# Side-chain swaps in a nanobody against a putative pre-16S rRNA nuclease

The target was a bacterial putative pre-16S rRNA nuclease: MKYLGIDFGLKKVGIAVSEGALAEPFRVIRYKDINTLIGQLIKIIKEEEIEKVVVGVSEGEMGRKSKEFGLSLKKVIDLSVENYDETLSTWEAQKLSIEGGVGRKKRHQFEDAFAASLVLQSYLDNKKNV

The starting binder was a 123-residue nanobody: ELQLVESGGGLVQAGGSLTVSCAASGFTRGILAMGWSRQAPGKERELVAMITRRGWALYADTVEGRFTISRDNAKNTLYLQMNSLKPEDTAMYYCVAHQGLYRGGILALEPYWGQGTQVTVSG

The predicted pose of the binder on its target:
């Protein structure tokens, strides 16, 4: 089964993919409005033949906005969209050690894509335990 | 055990081209990203380029437009095509791999380094 993992943020979204067991960093999308973001995600979902979407949900206001995003996405796609509570996971986001030579913005984009892969990986691992 | 072997370094004239490669062997399952860093004499090591398994890449500003990183996932081999080489590109070029290490729902990212290949640009 092909999965899309989403680490939702207000200005950017980290994206990961999996074909079954291992989550991989895929892309970061920077956006200004939610409808443009959803349109880009629909395109990726079709191109990558995604069958299920997992949205990471944190605590507080950011978690609420992630749930709202997940609902908005679910209204426009014919796929399962599942929220995954990051606070219940034993996973830790681990920052890449990225040396100089690459601007801070590019380094953060790579780190965000890896964070999305950790969320998706935690979901896949916990699904095995059910 | 993961092993990274660089090759393809050498002496090249300014304005010339060179491709370096990095072969990954051993337990390579779960390599999420690979890249190239370089270190010139008397300078700190700096990231040159990185690429994910799906081909999403980033480049240092000093090499963007001149260098191209690519990855052959079937061979676990990383390439850096370097065009329009300048004397400032002279450095030891190191392959780096970031492997996901799974432990009970925790994915740890560990960098692994090769021994490096020397690129010298004269002119």
């Amino acid at each position: 089964m092909k999965y899309l993992g989403i680490d939702f943020g207000l200005k950017k979204v980290g994206i990961a993919v999996s074909e079954g067991a291992l989550a991989e960093p895929f892309r970061v999308i920077r956006y200004k409005d939610i409808n443009t973001l959803i349109g880009q995600l629909i395109k990726i979902i079709k191109e990558e033949e995604i069958e299920k979407v997992v949205v990471g949900v944190s605590e507080g206001e950011m978690g609420r906005k992630s749930k709202e995003f997940g609902l908005s996405l679910k209204k426009v796609i014919d796929l399962s969209v599942e929220n995954y509570d990051e606070t219940l996971s034993t996973w830790e986001a681990q920052k890449l050690s990225i040396e100089g030579g690459v601007g801070r913005k590019k380094r953060h984009q790579f780190e965000d894509a890896f964070a999305a892969s950790l969320v998706l990986q935690s979901y896949l691992d916990n699904k095995k335990n059910v | 055990e993961l092993q990274l072997v660089e090759s393809g370094g050498g002496l090249v004239q300014a304005g010339g081209s060179l491709t370096v490669s990095c072969a990954a062997s051993g337990f390579t399952r779960g390599i999420l990203a690979m890249g190239w860093s370089r270190q010139a004499p008397g300078k700190e090591r700096e990231l040159v380029a990185m690429i994910t398994r799906r081909g999403w890449a980033l480049y240092a500003d000093t090499v963007e437009g001149r260098f191209t990183i690519s990855r052959d996932n079937a061979k676990n081999t990383l390439y850096l095509q370097m065009n329009s080489l300048k004397p400032e590109d002279t450095a030891m070029y190191y392959c780096v791999a970031h492997q996901g290490l799974y432990r009970g729902g925790i994915l740890a990212l560990e960098p692994y380094w090769g021994q490096g290949t020397q690129v010298t640009v004269s002119g």

The target site combined a strand, bearing Glu24, Pro25 and Phe26, with a helical surface running from Lys106 to Asp125 and the neighbouring loops. Its helical part offered the hydrophobic side chains of Phe110, Phe114 and Leu118.

All structures were computed, and every verdict on binding was a prediction drawn from the modelled interface, not a measurement. Each variant was made from, and compared with, the best design up to that point, called the working design. Residues were numbered sequentially along each chain, not by an antibody scheme.

## Variant 1: H98R

The CDR3 swap H98R left the modelled interface about as good as before and was not kept. Like histidine, arginine rested against target Leu96, and it added a hydrogen bond to the backbone of Ser97. Losses elsewhere, including the salt bridge from binder Arg54 to target Glu24, may have offset that gain.

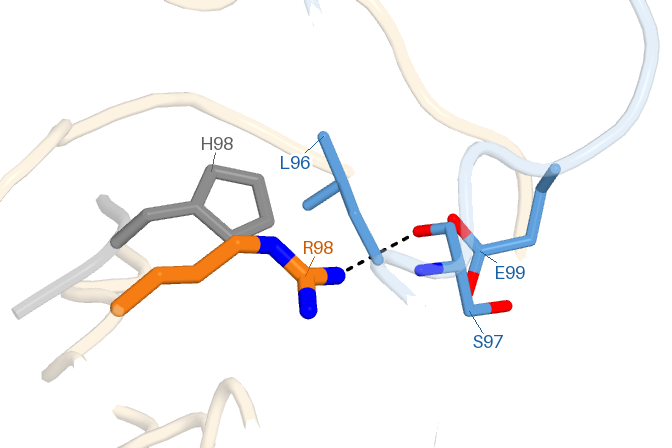
H98R is shown beside target Leu96, Ser97 and Glu99, with the old side chain gray, the new one orange and target residues blue. Only one of the repeated predictions is pictured each time, with dashes for its possible hydrogen bonds; the discussion ignores those that don't recur across predictions.

## Variant 2: T52A and W56F

Together, the CDR2 swaps T52A and W56F were expected to reduce affinity. The threonine had touched target Pro25 and Phe110, while the tryptophan had spanned strand and helix, from target Arg27 and Val28 to Gln109, Phe110 and Ala113. Smaller side chains would probably cover less of this surface, although the variant could not be placed reliably.

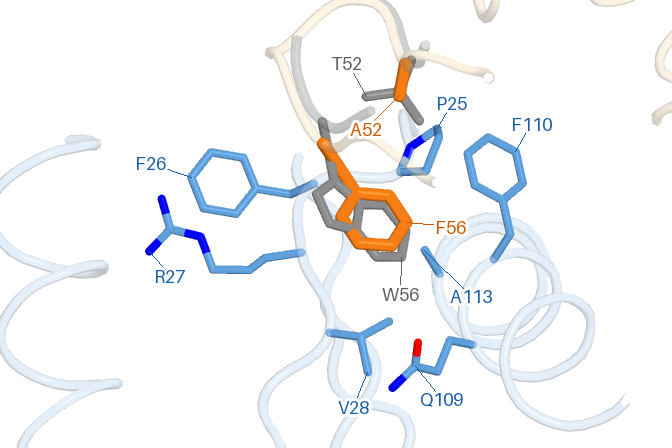
W56F and T52A are shown with target Pro25, Arg27, Val28, Phe110 and Ala113.

## Variant 3: H98N

With H98N, the modelled interface deteriorated sharply. No dependable pose emerged to show what became of the contact with target Leu96. Since arginine had been tolerated, the small, polar asparagine may have offered too little packing surface.

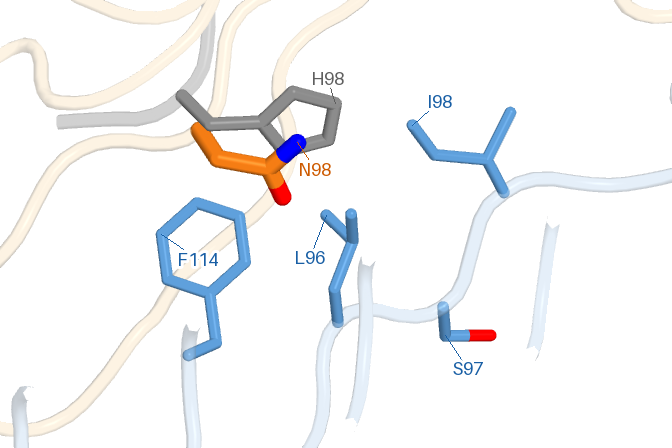
H98N is shown among target Leu96, Ser97, Ile98 and Phe114.

## Variant 4: L109I

The modelled interface improved with L109I in CDR3. Isoleucine preserved leucine's contacts with target Leu96 and Phe114 and reached Leu118, which binder Leu107 ceased to touch. Its backbone also formed a hydrogen bond to target Gln94. Because the two side chains are isomers, the benefit probably came from shape, with branching nearer the backbone suiting this hydrophobic patch. L109I entered the working design.

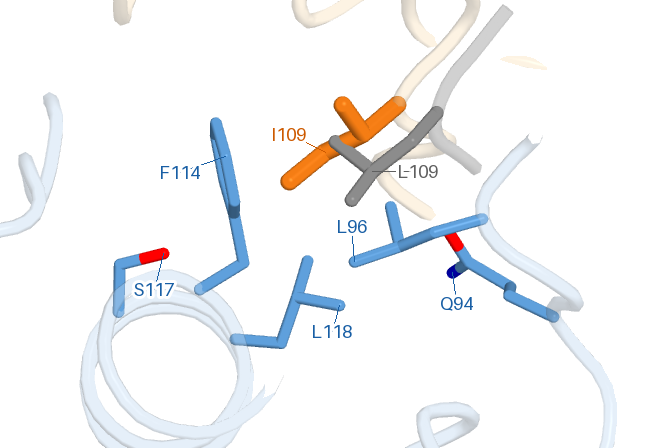
L109I is shown with target Gln94, Leu96, Phe114 and Leu118.

## Variant 5: T52A

On its own, T52A was predicted to reduce affinity. Alanine still touched target Pro25, but the binder shifted, and its Trp56 lost target Arg27 and Val28. New CDR3 contacts did not compensate. Threonine may therefore have helped to position CDR2 against the strand.

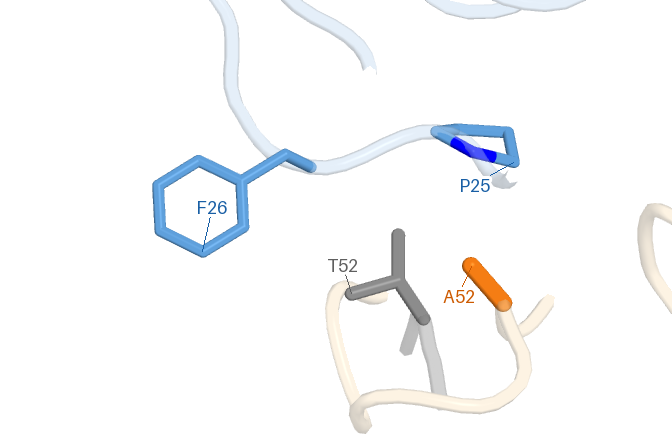
T52A is shown next to target Pro25 and Phe26.

## Variant 6: I109F

I109F caused a large deterioration in the modelled interface. Phenylalanine still met target Leu96, Phe114 and Leu118, but the backbone hydrogen bond to Gln94 disappeared. Binder Tyr102 also lost its hydrogen bond to target Gln121, and binder Ile106 left target Thr90. The bulkier ring seemed to unsettle the surrounding loop.

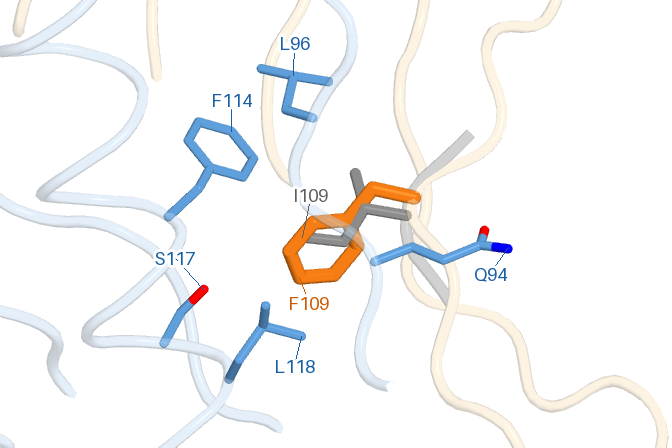
I109F is shown against target Gln94, Leu96, Phe114 and Leu118.

## Variant 7: A33L and I109V

Pairing A33L in CDR1 with I109V lowered the expected affinity. The new leucine reached target Leu96 and Phe110 as well as alanine's partner, Phe114. The shorter valine kept target Phe114 and Leu118 but lost Leu96 and the backbone bond to Gln94. The pose also moved, and the cost could not be assigned to either swap alone.

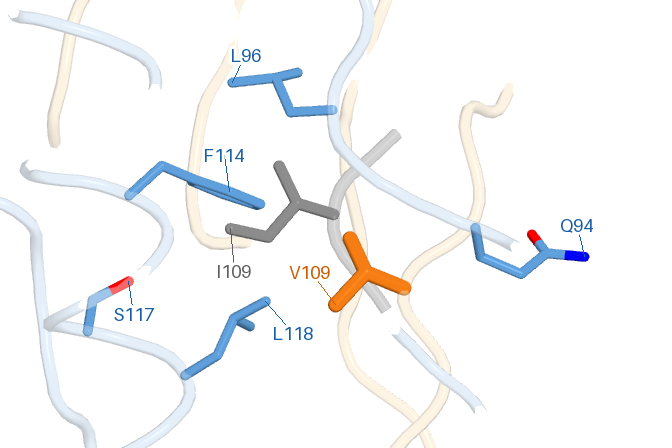
I109V is shown near target Gln94, Leu96, Phe114 and Leu118.

## Variant 8: L58Y

L58Y, in CDR2, was expected to enhance affinity. Where leucine had touched target Gln109, tyrosine also reached Phe110, plausibly because its ring offered a broader face to an aromatic partner. As the pose adjusted, binder Ala33 and Thr52 met target Phe110 too, and binder Ile109 met target Ile98. The working design now carried L58Y and L109I.

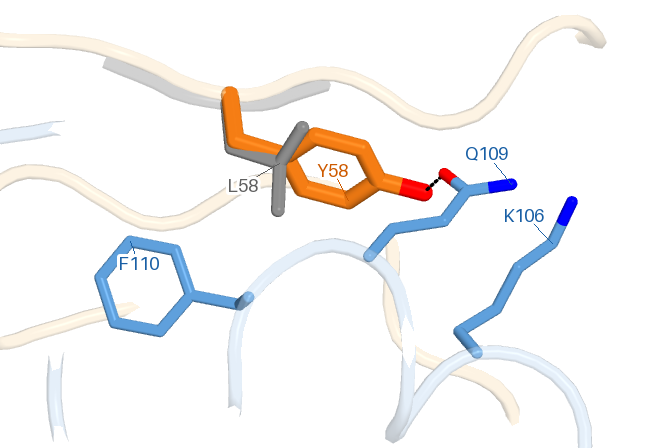
L58Y is shown with target Lys106, Gln109 and Phe110.

## Variant 9: W56F and I109L

When W56F was combined with I109L, the modelled interface deteriorated greatly, leaving no trustworthy pose. The tryptophan had lain against target Arg27, Val28 and Phe110, and the isoleucine against target Ile98, Phe114 and Leu118. Restoring leucine undid an earlier gain, so the effect of the smaller aromatic ring remained unresolved.

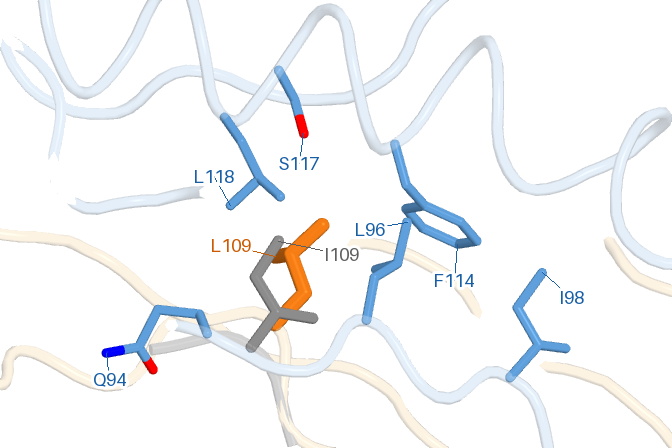
I109L is shown among target Gln94, Ile98, Phe114 and Leu118.

## Variant 10: R54V and Y102R

Predicted affinity fell steeply with R54V and Y102R. Valine retained contact with target Phe26 but lost arginine's packing against Val17 and its salt bridge to Glu48. At binder position 102, a salt bridge to target Asp125 replaced tyrosine's packing on that residue and its hydrogen bonds to Gln121 and Asp125. The new charge pair apparently could not repay the combined losses.

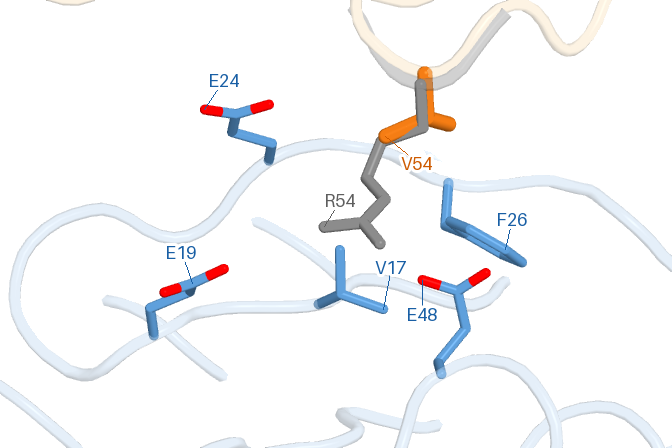
R54V is shown with target Val17, Glu19, Glu24, Phe26 and Glu48.

## Variant 11: R53Y and G105L

The variant carrying R53Y and G105L was expected to reduce affinity substantially. Binder Arg53 had formed a salt bridge with target Glu24, which neutral tyrosine could not reproduce. Binder Gly105 had only grazed target Asp125, but leucine might have restricted the loop. Without a reliable pose, both explanations stayed tentative.

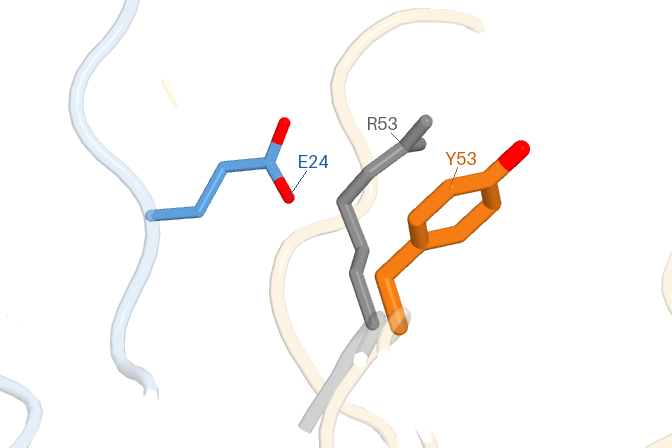
R53Y is shown beside target Glu24.

## Variant 12: Y58K and H98V

Y58K with H98V made the modelled interface much poorer, and the binder's placement became uncertain. The tyrosine had contacted target Gln109 and Phe110, and the histidine target Ile98 and Phe114. Each swap thus removed a ring from beside a target phenylalanine, and either or both could have been responsible.

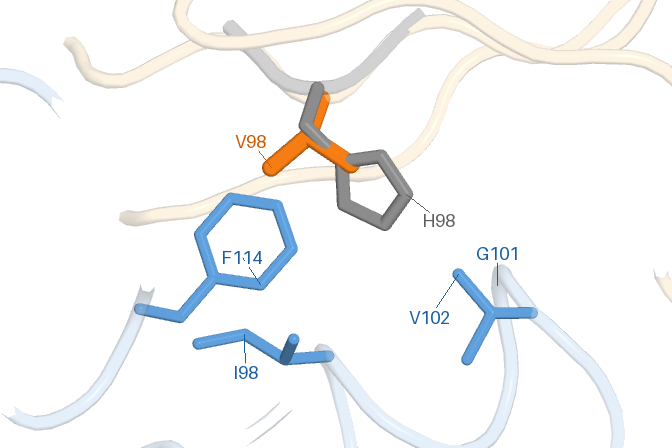
H98V is shown with the variant laid onto the earlier design's pose, near target Ile98, Gly101, Val102 and Phe114.

## Variant 13: R29Y and G100M

With R29Y in CDR1 and G100M in CDR3, the modelled interface improved. Neither original residue had touched the target consistently. Tyrosine now leaned on target Leu22, while the flexible methionine lay along target Ser117, Leu118 and Gln121. The pose shifted, bringing binder Trp56 to target Ala113 and binder Tyr58 to target Lys106, although binder Tyr102 lost its hydrogen bond to target Gln121. Added packing probably outweighed the losses. Both swaps joined the working design, their separate contributions unknown.

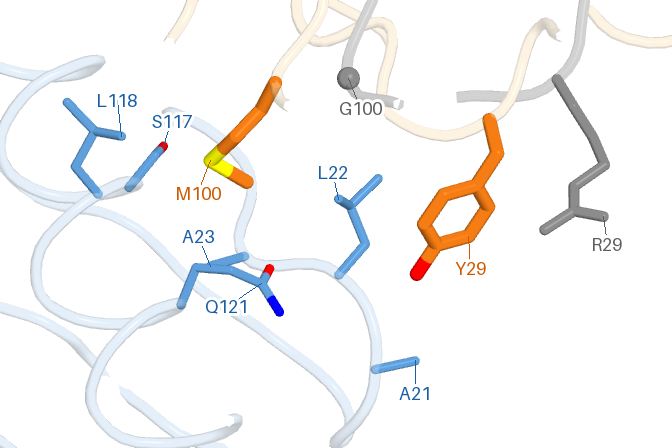
G100M and R29Y are shown with target Leu22, Ser117, Leu118 and Gln121.

## Variant 14: L32S

A large drop in predicted affinity followed the CDR1 swap L32S. Leucine had rested on target Leu22 and Pro25, whereas serine touched Glu24 and Pro25. Binder Trp56 also lost target Ala113. A small hydroxyl side chain was probably a poor cover for the nonpolar surface that leucine had occupied.

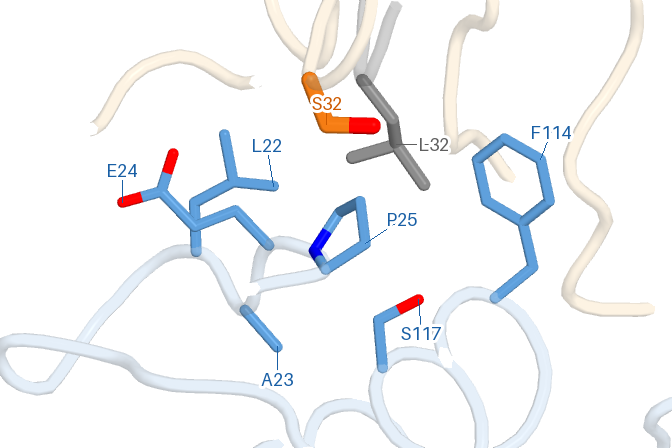
L32S is shown near target Leu22, Glu24, Pro25 and Phe114.

## Variant 15: R53K and I109W

The modelled interface deteriorated markedly with R53K and I109W. Lysine kept the positive charge yet lost the salt bridge to target Glu24, scarcely reaching it. Tryptophan retained target Phe114 and Leu118, added Pro25, and formed hydrogen bonds to Ser117 and the Phe114 backbone. However, the binder moved, separating its Trp56 from target Ala113 and its Tyr58 from target Lys106. Local gains may have come at the expense of the overall fit.

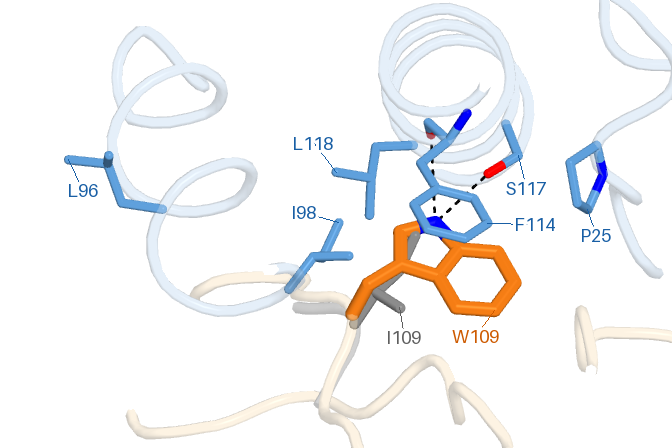
I109W is shown among target Pro25, Phe114, Ser117 and Leu118.

## Variant 16: G30V and R53N

G30V and R53N together were predicted to reduce affinity greatly. Valine packed against target Leu22, which glycine had only brushed, while asparagine replaced the salt bridge to target Glu24 with a hydrogen bond. In the altered pose, binder Trp56, Tyr58 and Met100 lost target Phe110, Lys106 and Leu118, respectively. The missing charge was a plausible cause, but so was the loss of glycine.

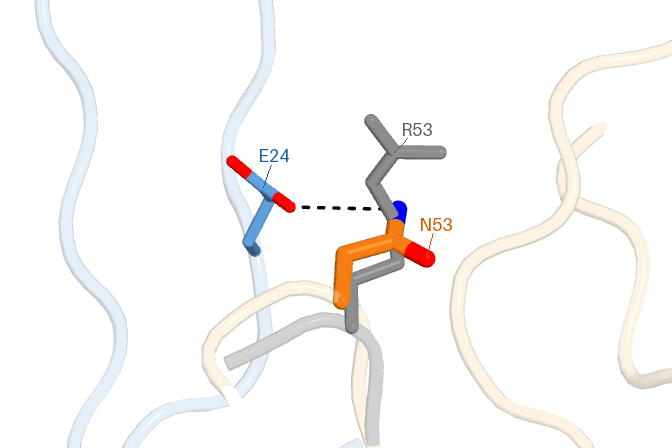
R53N is shown next to target Glu24.

## Variant 17: G30A

With G30A alone, the modelled interface deteriorated severely. Alanine, like glycine, hardly touched target Leu22, so its own contacts did not explain the result. The pose shifted, with binder Tyr58 losing target Lys106 and binder Leu107 gaining a backbone hydrogen bond to target Gln94. Glycine may have allowed a CDR1 conformation unfavourable to both alanine and valine.

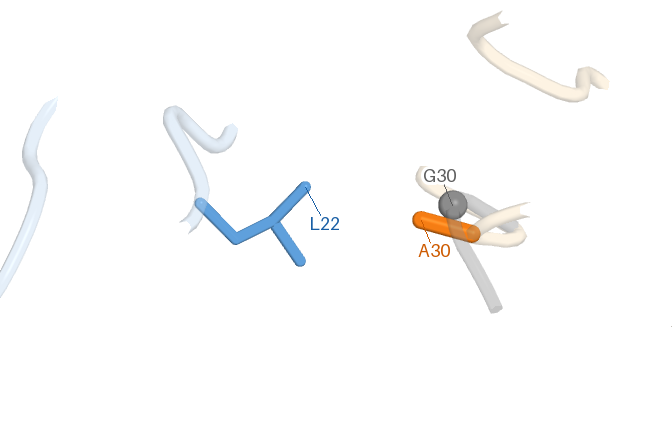
G30A is shown beside target Leu22.

## The resulting design

The best design overall was variant 13, which carried R29Y, L58Y, G100M and L109I: ELQLVESGGGLVQAGGSLTVSCAASGFTYGILAMGWSRQAPGKERELVAMITRRGWAYYADTVEGRFTISRDNAKNTLYLQMNSLKPEDTAMYYCVAHQMLYRGGILAIEPYWGQGTQVTVSG

Its interface was predicted with confidence and ranked far above that of the starting design.

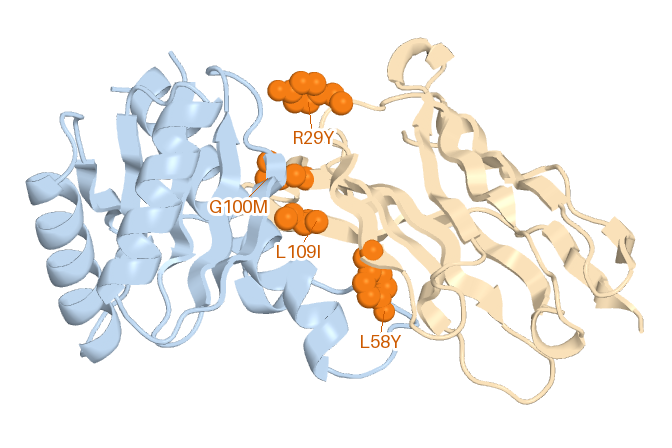
The whole final complex is shown with the target pale blue, the binder pale orange and the side chains that differ from the start as orange spheres.

## What the target wanted from a binder

The predictions favoured well-fitted hydrophobic cover of the target's helical surface. On the binder, that meant tyrosine at 58 against target Phe110 and isoleucine at 109 against target Phe114 and Leu118. Binder Met100 on the helix and Tyr29 on target Leu22 were favoured as a pair. Binder Leu32 and Thr52 covered target Pro25, and binder Trp56 linked strand to helix, although its contribution was never isolated.

Around this packing, the preferred model paired binder Arg53 and Arg54 with target Glu24 and Glu48, binder Asp61 with target Lys106, and binder Tyr102 with target Asp125. Every variant that replaced either arginine fared much worse, though each also carried another swap.

The single swaps gave the clearest guidance on what to avoid in the binder. The predictions disfavoured serine at 32, alanine at 52, asparagine at 98 and a bulky phenylalanine at 109, and they favoured keeping glycine at 30, where even an added methyl group was costly.